Target: a DUF3574 domain-containing protein from Cyanobacteriota

Target sequence: MTLLQKSLNSLSLAGLLFLVPADTNTFFYTQSLPTPTQNSSEKILTKDELYFGLSKPGGKMVSEVEWQQFLNRVITPRFQQGLTVMDAYGQYLNSSGKMTREKTKLIILIYENSPRKNHMIEEMISSYKQTFQQESVLRVTSTVKVSF

Starting minibinder sequence: MKRVRVELGGREFELEQQLGDVPVERLSDDTRATIASSVEPDQTLEAMIAYEEDNGDIEVLIAVVRPDGEREYYEVIQKAQ

Predicted structure:
Amino acid sequence: MTLLQKSLNSLSLAGLLFLVPADTNTFFYTQSLPTPTQNSSEKILTKDELYFGLSKPGGKMVSEVEWQQFLNRVITPRFQQGLTVMDAYGQYLNSSGKMTREKTKLIILIYENSPRKNHMIEEMISSYKQTFQQESVLRVTSTVKVSF
Amino acid sequence: MKRVRVELGGREFELEQQLGDVPVERLSDDTRATIASSVEPDQTLEAMIAYEEDNGDIEVLIAVVRPDGEREYYEVIQKAQ
């Protein structure tokens, strides 16, 4: 048996994480948290911060068009209920002691921890590194208390 | 990104990259037809990403682009036998 669930105007809900049960019949919007039977408005979730550097080898850059394609084709389908995107830059000493500044996209994901979600995130990172010839993507994981 | 071709519900689709750990050959005819039905003739299938759950279910994550450039996202679940 095959089940289909349509996400409501996906990115219009960005910045608000809904954990929608798979048995939602018609998706107009859902304001309930993942399980309305919980006695607390607070939940303990996992937060990832992913730092996608925009520098490419040879002094080239990941363009905004290239970034939007990656975001829309690779990241958002895996986190359809929401994510946060921020423009940033990193500043650090490289291995030769030179201060380096790099434009960066910061993605914030908040989700229920599972091996499956971890695998999806690892695939996103691996795809980014391969697509844009990056050696690494900084991933910072923390446990957070969230309330709605 | 590389382009790949897939057949779903008797229709041929072209994607820039197929991701996930489940190849299209493991999707049932019913699942392929369900995915194809979510893509109107004037829409484009932009992403199809399949993962297998521990219980043998297959979750297929889908992005579709409308003619106006807006995206719709779907989740299709193929239940284990």
């Amino acid at each position: 048996m095959t089940l289909l669930q349509k996400s409501l105007n996906s990115l219009s809900l960005a910045g608000l994480l809904f954990l929608v049960p798979a048995d939602t019949n018609t998706f107009f919007y859902t304001q309930s948290l993942p399980t309305p039977t919980q006695n607390s408005s607070e939940k303990i979730l996992t937060k990832d911060e992913l730092y996608f550097g925009l520098s490419k080898p040879g002094g080239k850059m990941v363009s905004e068009v290239e970034w939007q394609q990656f975001l829309n084709r690779v990241i958002t389908p895996r986190f359809q209920q929401g994510l946060t995107v921020m423009d940033a830059y990193g500043q650090y000493l490289n291995s030769s002691g030179k201060m380096t500044r790099e434009k960066t996209k910061l993605i914030i994901l908040i989700y229920e921890n599972s091996p499956r979600k971890n695998h999806m995130i690892e695939e996103m990172i691996s795809s980014y590194k391969q697509t844009f010839q990056q050696e690494s993507v900084l991933r910072v994981t923390s446990t957070v208390k969230v309330s709605f | 990104m590389k382009r790949v071709r897939v057949e779903l519900g008797g229709r041929e689709f072209e994607l820039e990259q197929q991701l996930g750990d489940v190849p299209v050959e493991r999707l049932s005819d019913d699942t392929r037809a369900t995915i194809a039905s979510s893509v109107e003739p004037d829409q484009t299938l932009e992403a199809m990403i399949a993962y297998e759950e521990d219980n043998g279910d297959i979750e297929v994550l889908i992005a579709v682009v409308r003619p106006d450039g807006e995206r719709e996202y779907y989740e299709v679940i193929q239940k284990a036998q």

All structures and binding changes described here are computational predictions rather than experimental observations.

## Mutant 1: E46Q

The starting design is the first template. Its Glu46, in strand 4, packs against target Arg73 and forms a salt bridge with it. E46Q is predicted to diminish binding sharply, and the mutant is discarded. No reliable complex is obtained. Glutamine keeps the shape of glutamate without the charge, so this particular template probably depends on the salt bridge.

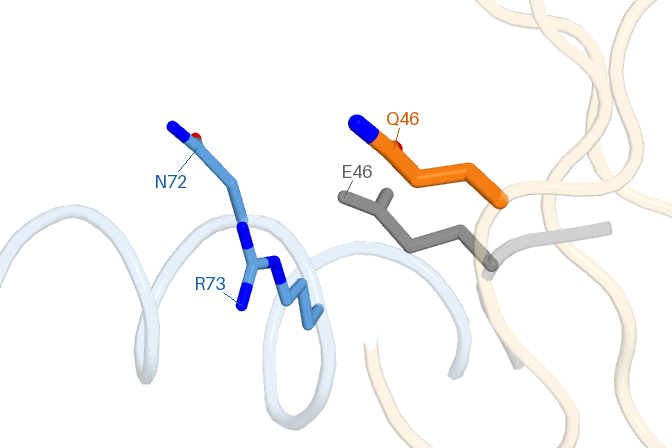
E46Q is shown near target Asn72 and Arg73, with the old side chain in gray, the new one in orange and target residues in blue. The close-ups each come from a single predicted structure, whose polar contacts are dashed; the text goes by what most predictions agree on, which may be fewer bonds.

## Mutant 2: L19Q

Binder Leu19, in strand 3, only grazes target Arg78. L19Q is predicted to boost binding and becomes the template. Gln19 hydrogen-bonds to target Arg78 and to the backbone of target Arg73, suggesting that an amide suits this polar spot better than a hydrocarbon.

Elsewhere, the binder's Glu52 backbone gains a hydrogen bond to target Arg116, while its Glu59 stops packing on that arginine. Binder Arg3 also comes close to the like charge of target Arg73.

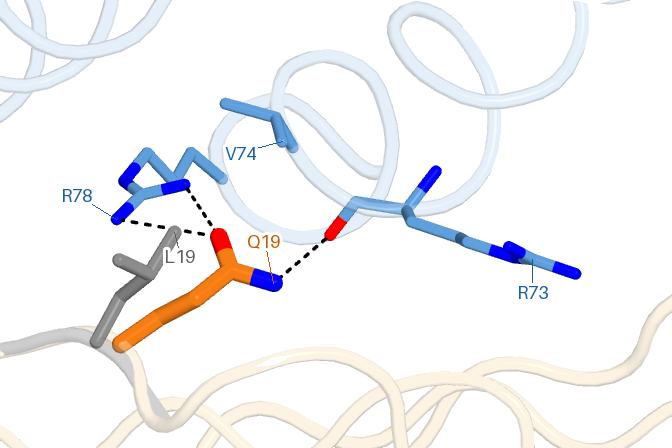
L19Q is shown with target Arg73, Val74 and Arg78.

## Mutant 3: Y51V

Binder Tyr51, in strand 4, hydrogen-bonds to target Arg78 and Glu123 and packs against Arg116, His119, Met120 and Glu123. Y51V is predicted to destabilize the complex severely and is rejected. The mutant has no dependable binding mode. Valine lacks both the ring and the hydroxyl, so it likely can neither cover this helical surface nor reach its polar groups.

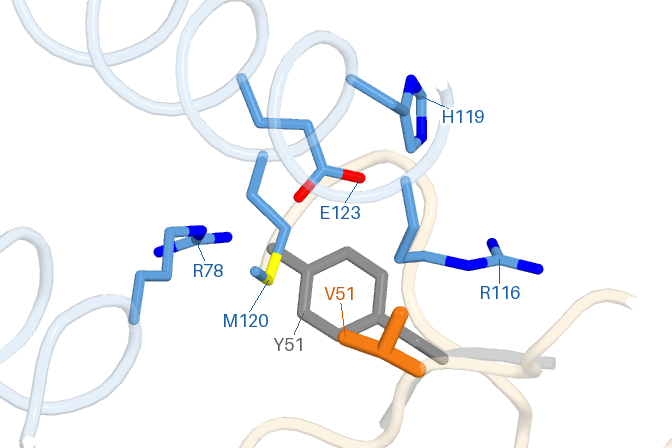
Y51V is shown with target Arg78, Arg116, His119, Met120 and Glu123.

## Mutant 4: E52W

Binder Glu52, also in strand 4, hydrogen-bonds to target Arg116 through its backbone. E52W is expected to reduce affinity greatly, so the template stands. The binder can no longer be placed with confidence. Tryptophan could in principle make the same backbone bond, so the contacts do not explain the result, although added bulk or lost charge may contribute.

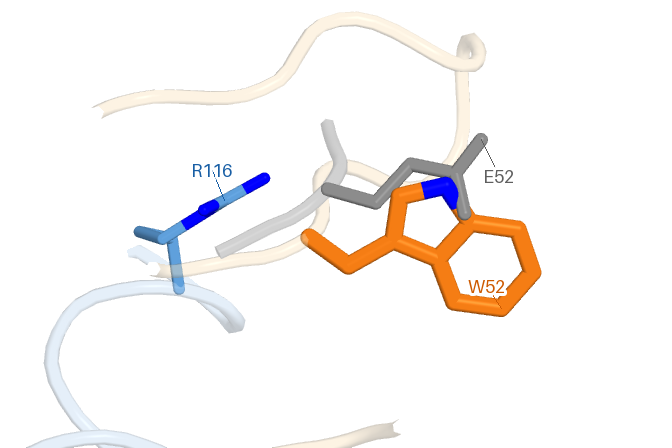
E52W is laid onto the template's pose beside target Arg116.

## Mutant 5: Q43A/E46Q/Y74F

In the template, loop residue Gln43 has no persistent target contact, and Glu46 packs on target Asn72 and Arg73. Binder Tyr74, in strand 6, packs on target Leu4 and Lys6 and makes a backbone hydrogen bond to Gln80. The combination is predicted to be beneficial, and all three mutations are carried forward.

Ala43 makes no lasting contact, Gln46 packs on target Arg73, and Phe74 keeps only the bond to target Gln80. Binder Ala47 loses its packing on target Pro77. These contacts do not explain the gain, and no single mutation can be credited. Unlike in mutant 1, Glu46 has no salt bridge to lose here, which may be why glutamine is now tolerated.

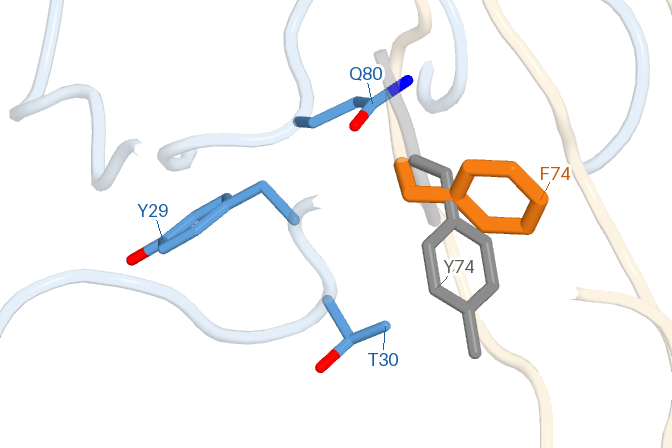
Y74F is shown with target Tyr29, Thr30 and Gln80, with the old binder laid onto the new pose.

## Mutant 6: S38T/E59D/E75D

Binder Ser38, in helix 1, has no regular contact with the target. In strand 5, binder Glu59 forms a salt bridge with target Arg116, and in strand 6, binder Glu75 brushes target Gln80. This mutant is predicted to bind far worse and is dropped. No credible complex emerges. The shorter Asp59 may struggle to reach the arginine, but the three effects cannot be separated.

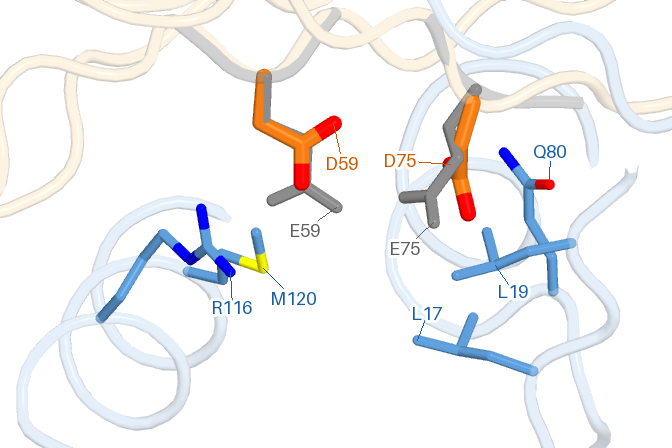
E75D and E59D are laid onto the template's pose with target Leu17, Leu19, Gln80, Arg116 and Met120.

## Mutant 7: A63E

Binder Ala63, in strand 5, packs against target Pro77. A63E is predicted to be strongly deleterious and is not kept. The modelled placement becomes unreliable. A methyl group suits the nonpolar proline ring, whereas glutamate probably crowds the site and buries a charge.

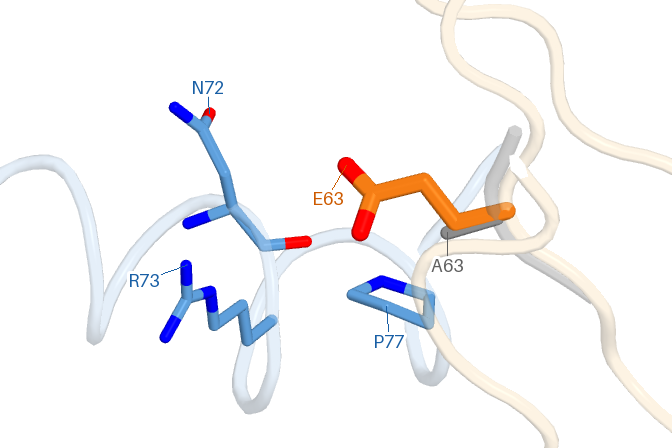
A63E is laid onto the template's pose near target Asn72, Arg73 and Pro77.

## Mutant 8: F74W

Binder Phe74 engages the target through its backbone hydrogen bond to Gln80. F74W is expected to reduce affinity, and phenylalanine stays. Trp74 retains that bond and adds packing on target Leu4, Gln5 and Lys6, while binder Glu72 gains a salt bridge to Lys6. The added contacts leave the decline unexplained, and show that touching more of the target's N-terminus need not improve a prediction.

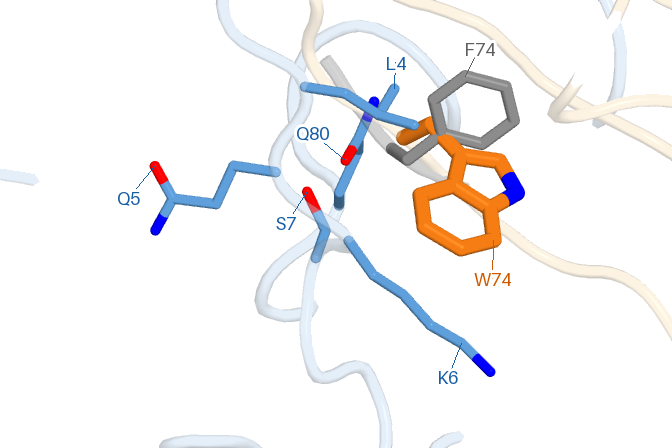
F74W is shown with target Leu4, Gln5, Lys6, Ser7 and Gln80, with the old binder laid onto the new pose.

## Mutant 9: E53R/L61A/I77M

Binder Glu53, in strand 4, packs on target Arg116 and forms a salt bridge with it. Binder Leu61, in strand 5, packs on target Pro77 and Arg78, while binder Ile77, in strand 6, has no consistent contact. Together the mutations are predicted to destabilize the complex substantially, and none is retained.

Arg53 now places a positive charge beside target Arg116, and Ala61 only skims target Pro77 and Gln80. Met77 gains a backbone hydrogen bond to the backbone of target Leu3. Repulsion and lost packing plausibly outweigh this gain, though neither is tested alone.

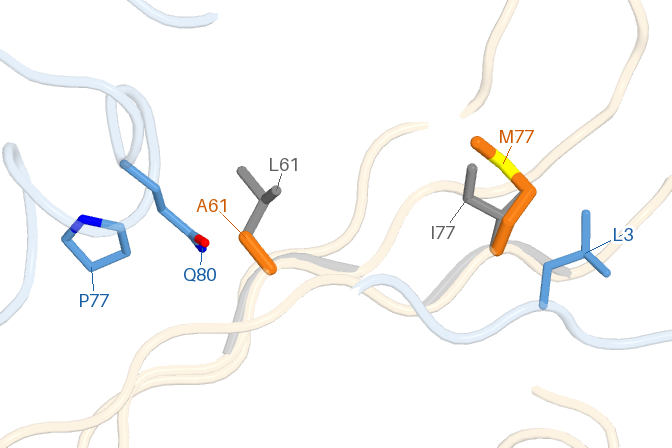
L61A and I77M are shown with target Leu3, Pro77 and Gln80, with the old binder laid onto the new pose.

## Mutant 10: D21N

Asp21, in a binder loop, packs on and hydrogen-bonds to target His119, while lying near the like charge of target Glu123. D21N is predicted to diminish binding, leaving the template unchanged. Asn21 has only a faint contact with His119. The carboxylate's bond to the histidine appears to be worth more than relief from the nearby negative charge.

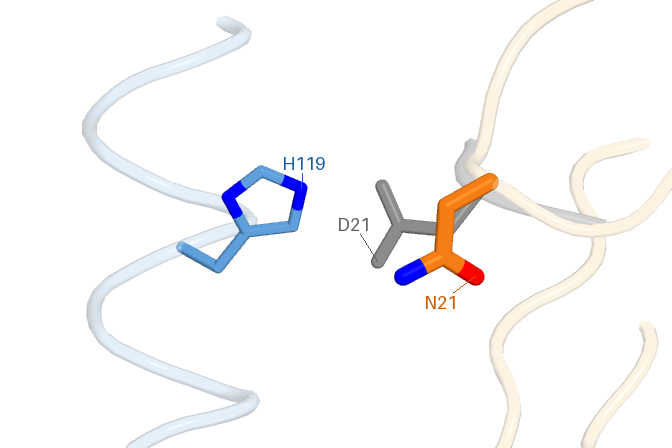
D21N is shown beside target His119, with the old binder laid onto the new pose.

## Mutant 11: E16R/D21E/Q46R

Binder Glu16, in a loop, packs on target Arg73 and forms a salt bridge with it. Binder Gln46 packs on the same arginine, and binder Asp21 hydrogen-bonds to target His119. A large loss of affinity is expected for this mutant, which is set aside. It yields no trustworthy complex. Arginines at positions 16 and 46 would likely repel target Arg73, and the longer Glu21 may fit His119 poorly, but their shares are unknown.

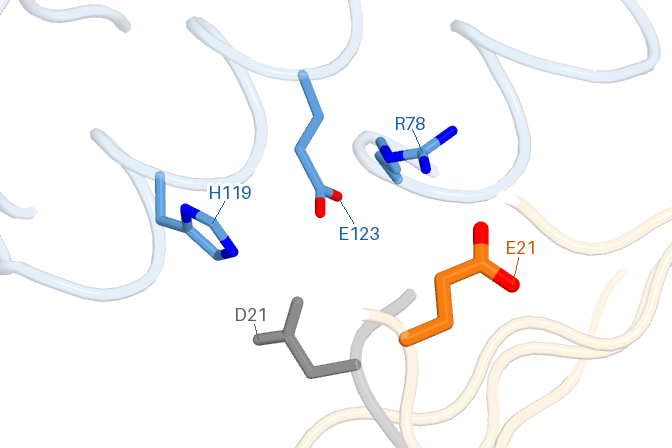
D21E is laid onto the template's pose with target Arg78, His119 and Glu123.

## Mutant 12: I49V

Binder Ile49, in strand 4, packs against target Pro77 and Arg78. With I49V the design is predicted to bind worse, so isoleucine is kept. Val49 loses the proline contact and only just reaches Arg78. Valine is one carbon smaller, which suggests that the full reach of isoleucine is needed to fill this space.

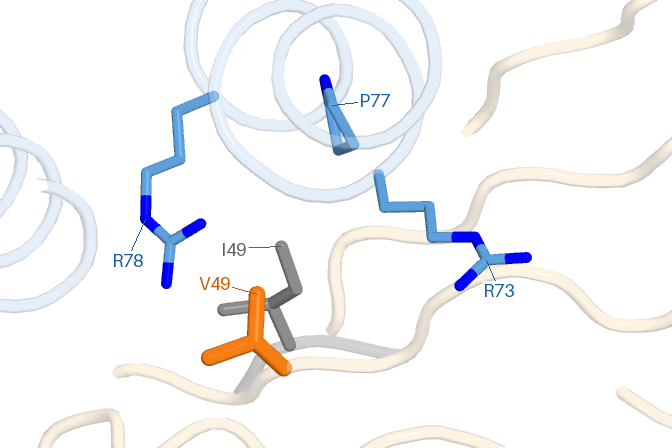
I49V is shown with target Arg73, Pro77 and Arg78.

## Mutant 13: A47P/E75D/K79E

In the binder, Ala47 of strand 4 lightly touches target Arg73 and Pro77, Glu75 grazes target Gln80, and loop residue Lys79 has no stable contact. The set is predicted to be highly deleterious and is discarded. No well-supported binding mode remains. Proline lacks a backbone NH and may distort the strand, although the other mutations could also be responsible.

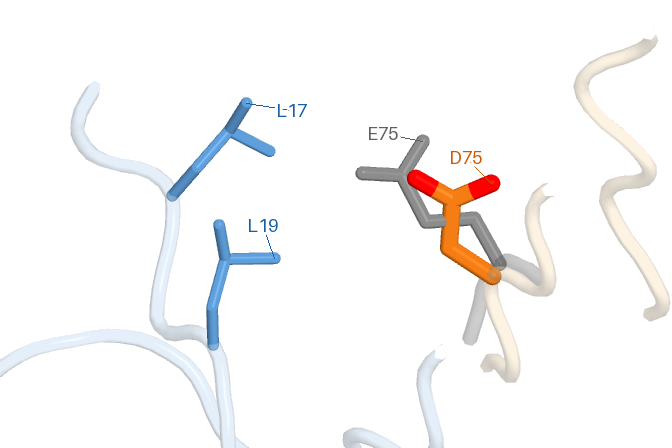
E75D is laid onto the template's pose near target Leu17 and Leu19.

## Mutant 14: R71N

Binder Arg71, in strand 6, packs against target Asn72. R71N is expected to enhance affinity and is adopted into the template. Asn71 itself has little contact with target Asn72, but binder Tyr73 gains a hydrogen bond to that residue. The benefit may therefore be indirect, with the shorter side chain leaving room for the tyrosine. Removing a positive charge near the arginine-rich target surface could also help.

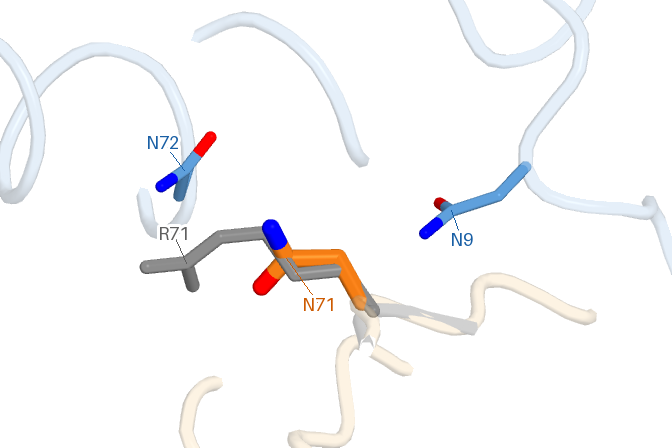
R71N is shown with target Asn9 and Asn72, with the old binder laid onto the new pose.

## Mutant 15: I49V/E59K/E75D

Binder Ile49 packs on target Pro77 and Arg78, binder Glu59 forms a salt bridge with target Arg116, and binder Glu75 makes glancing contact with target Gln80. These mutations are predicted to diminish binding greatly and are rejected. The binder's position is left uncertain. I49V was already unfavorable alone, and Lys59 would be expected to repel Arg116. E75D appears in three strongly disfavored mutants, but never by itself, so its role is unresolved.

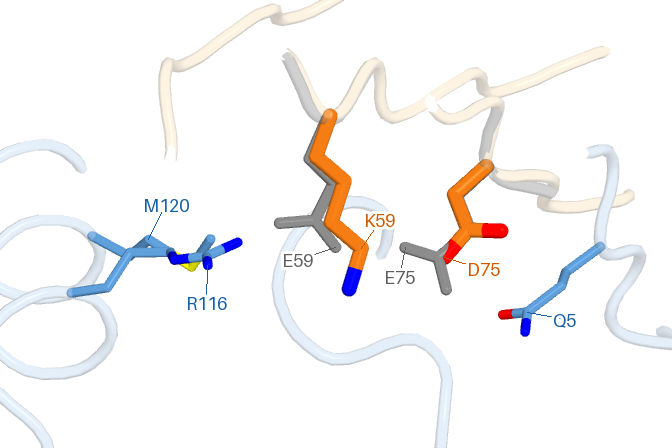
E75D and E59K are laid onto the template's pose with target Gln5, Arg116 and Met120.

## Mutant 16: A47L

Binder Ala47 packs against target Arg73. A47L is predicted to destabilize the complex markedly, and alanine is retained. No convincing complex is found. Strand 4 probably lies too close to the target helix here to accommodate leucine.

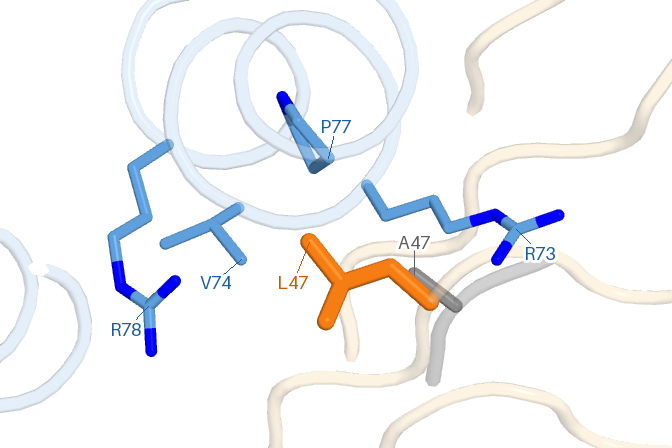
A47L is laid onto the template's pose with target Arg73, Val74, Pro77 and Arg78.

## Final design

The best design is mutant 14, which carries L19Q/Q43A/E46Q/R71N/Y74F. It is predicted to bind far better than the starting design, and its interface is modelled with confidence.

Final sequence: MKRVRVELGGREFELEQQQGDVPVERLSDDTRATIASSVEPDATLQAMIAYEEDNGDIEVLIAVVRPDGENEYFEVIQKAQ

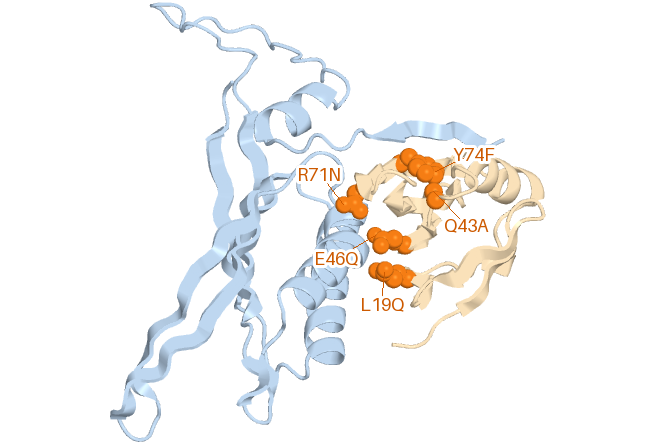
The final complex is shown with the target in pale blue, the binder in pale orange and the side chains that differ from the start as orange spheres.

## What the target wants

The predictions favor closely fitted nonpolar side chains over target Pro77 and Arg78: binder Ile49 and Leu61, with a small Ala63 against the proline and Ala47 against target Arg73. Binder Tyr51 links target Arg78 to the helix bearing His119, Met120 and Glu123, apparently using both ring and hydroxyl. Binder Tyr73 covers target Thr76, Pro77 and Gln80 and hydrogen-bonds to Asn72, with asparagine preferred to arginine at nearby binder position 71.

Around this core, the favored design places acidic or neutral polar groups. Binder Glu16 pairs with target Arg73, Glu53 and Glu59 with target Arg116, and Asp21 with target His119. Binder Gln19 hydrogen-bonds to target Arg78 and the Arg73 backbone. Glutamine at binder position 46 is accepted only in a later background, alongside other mutations.

The predictions argue against shrinking binder Ile49 or Tyr51, putting leucine at 47 or glutamate at 63, neutralizing Asp21, and placing tryptophan at 52 or 74. Positive charges facing target Arg73 or Arg116 also appear unfavorable, although that evidence comes only from combined mutations.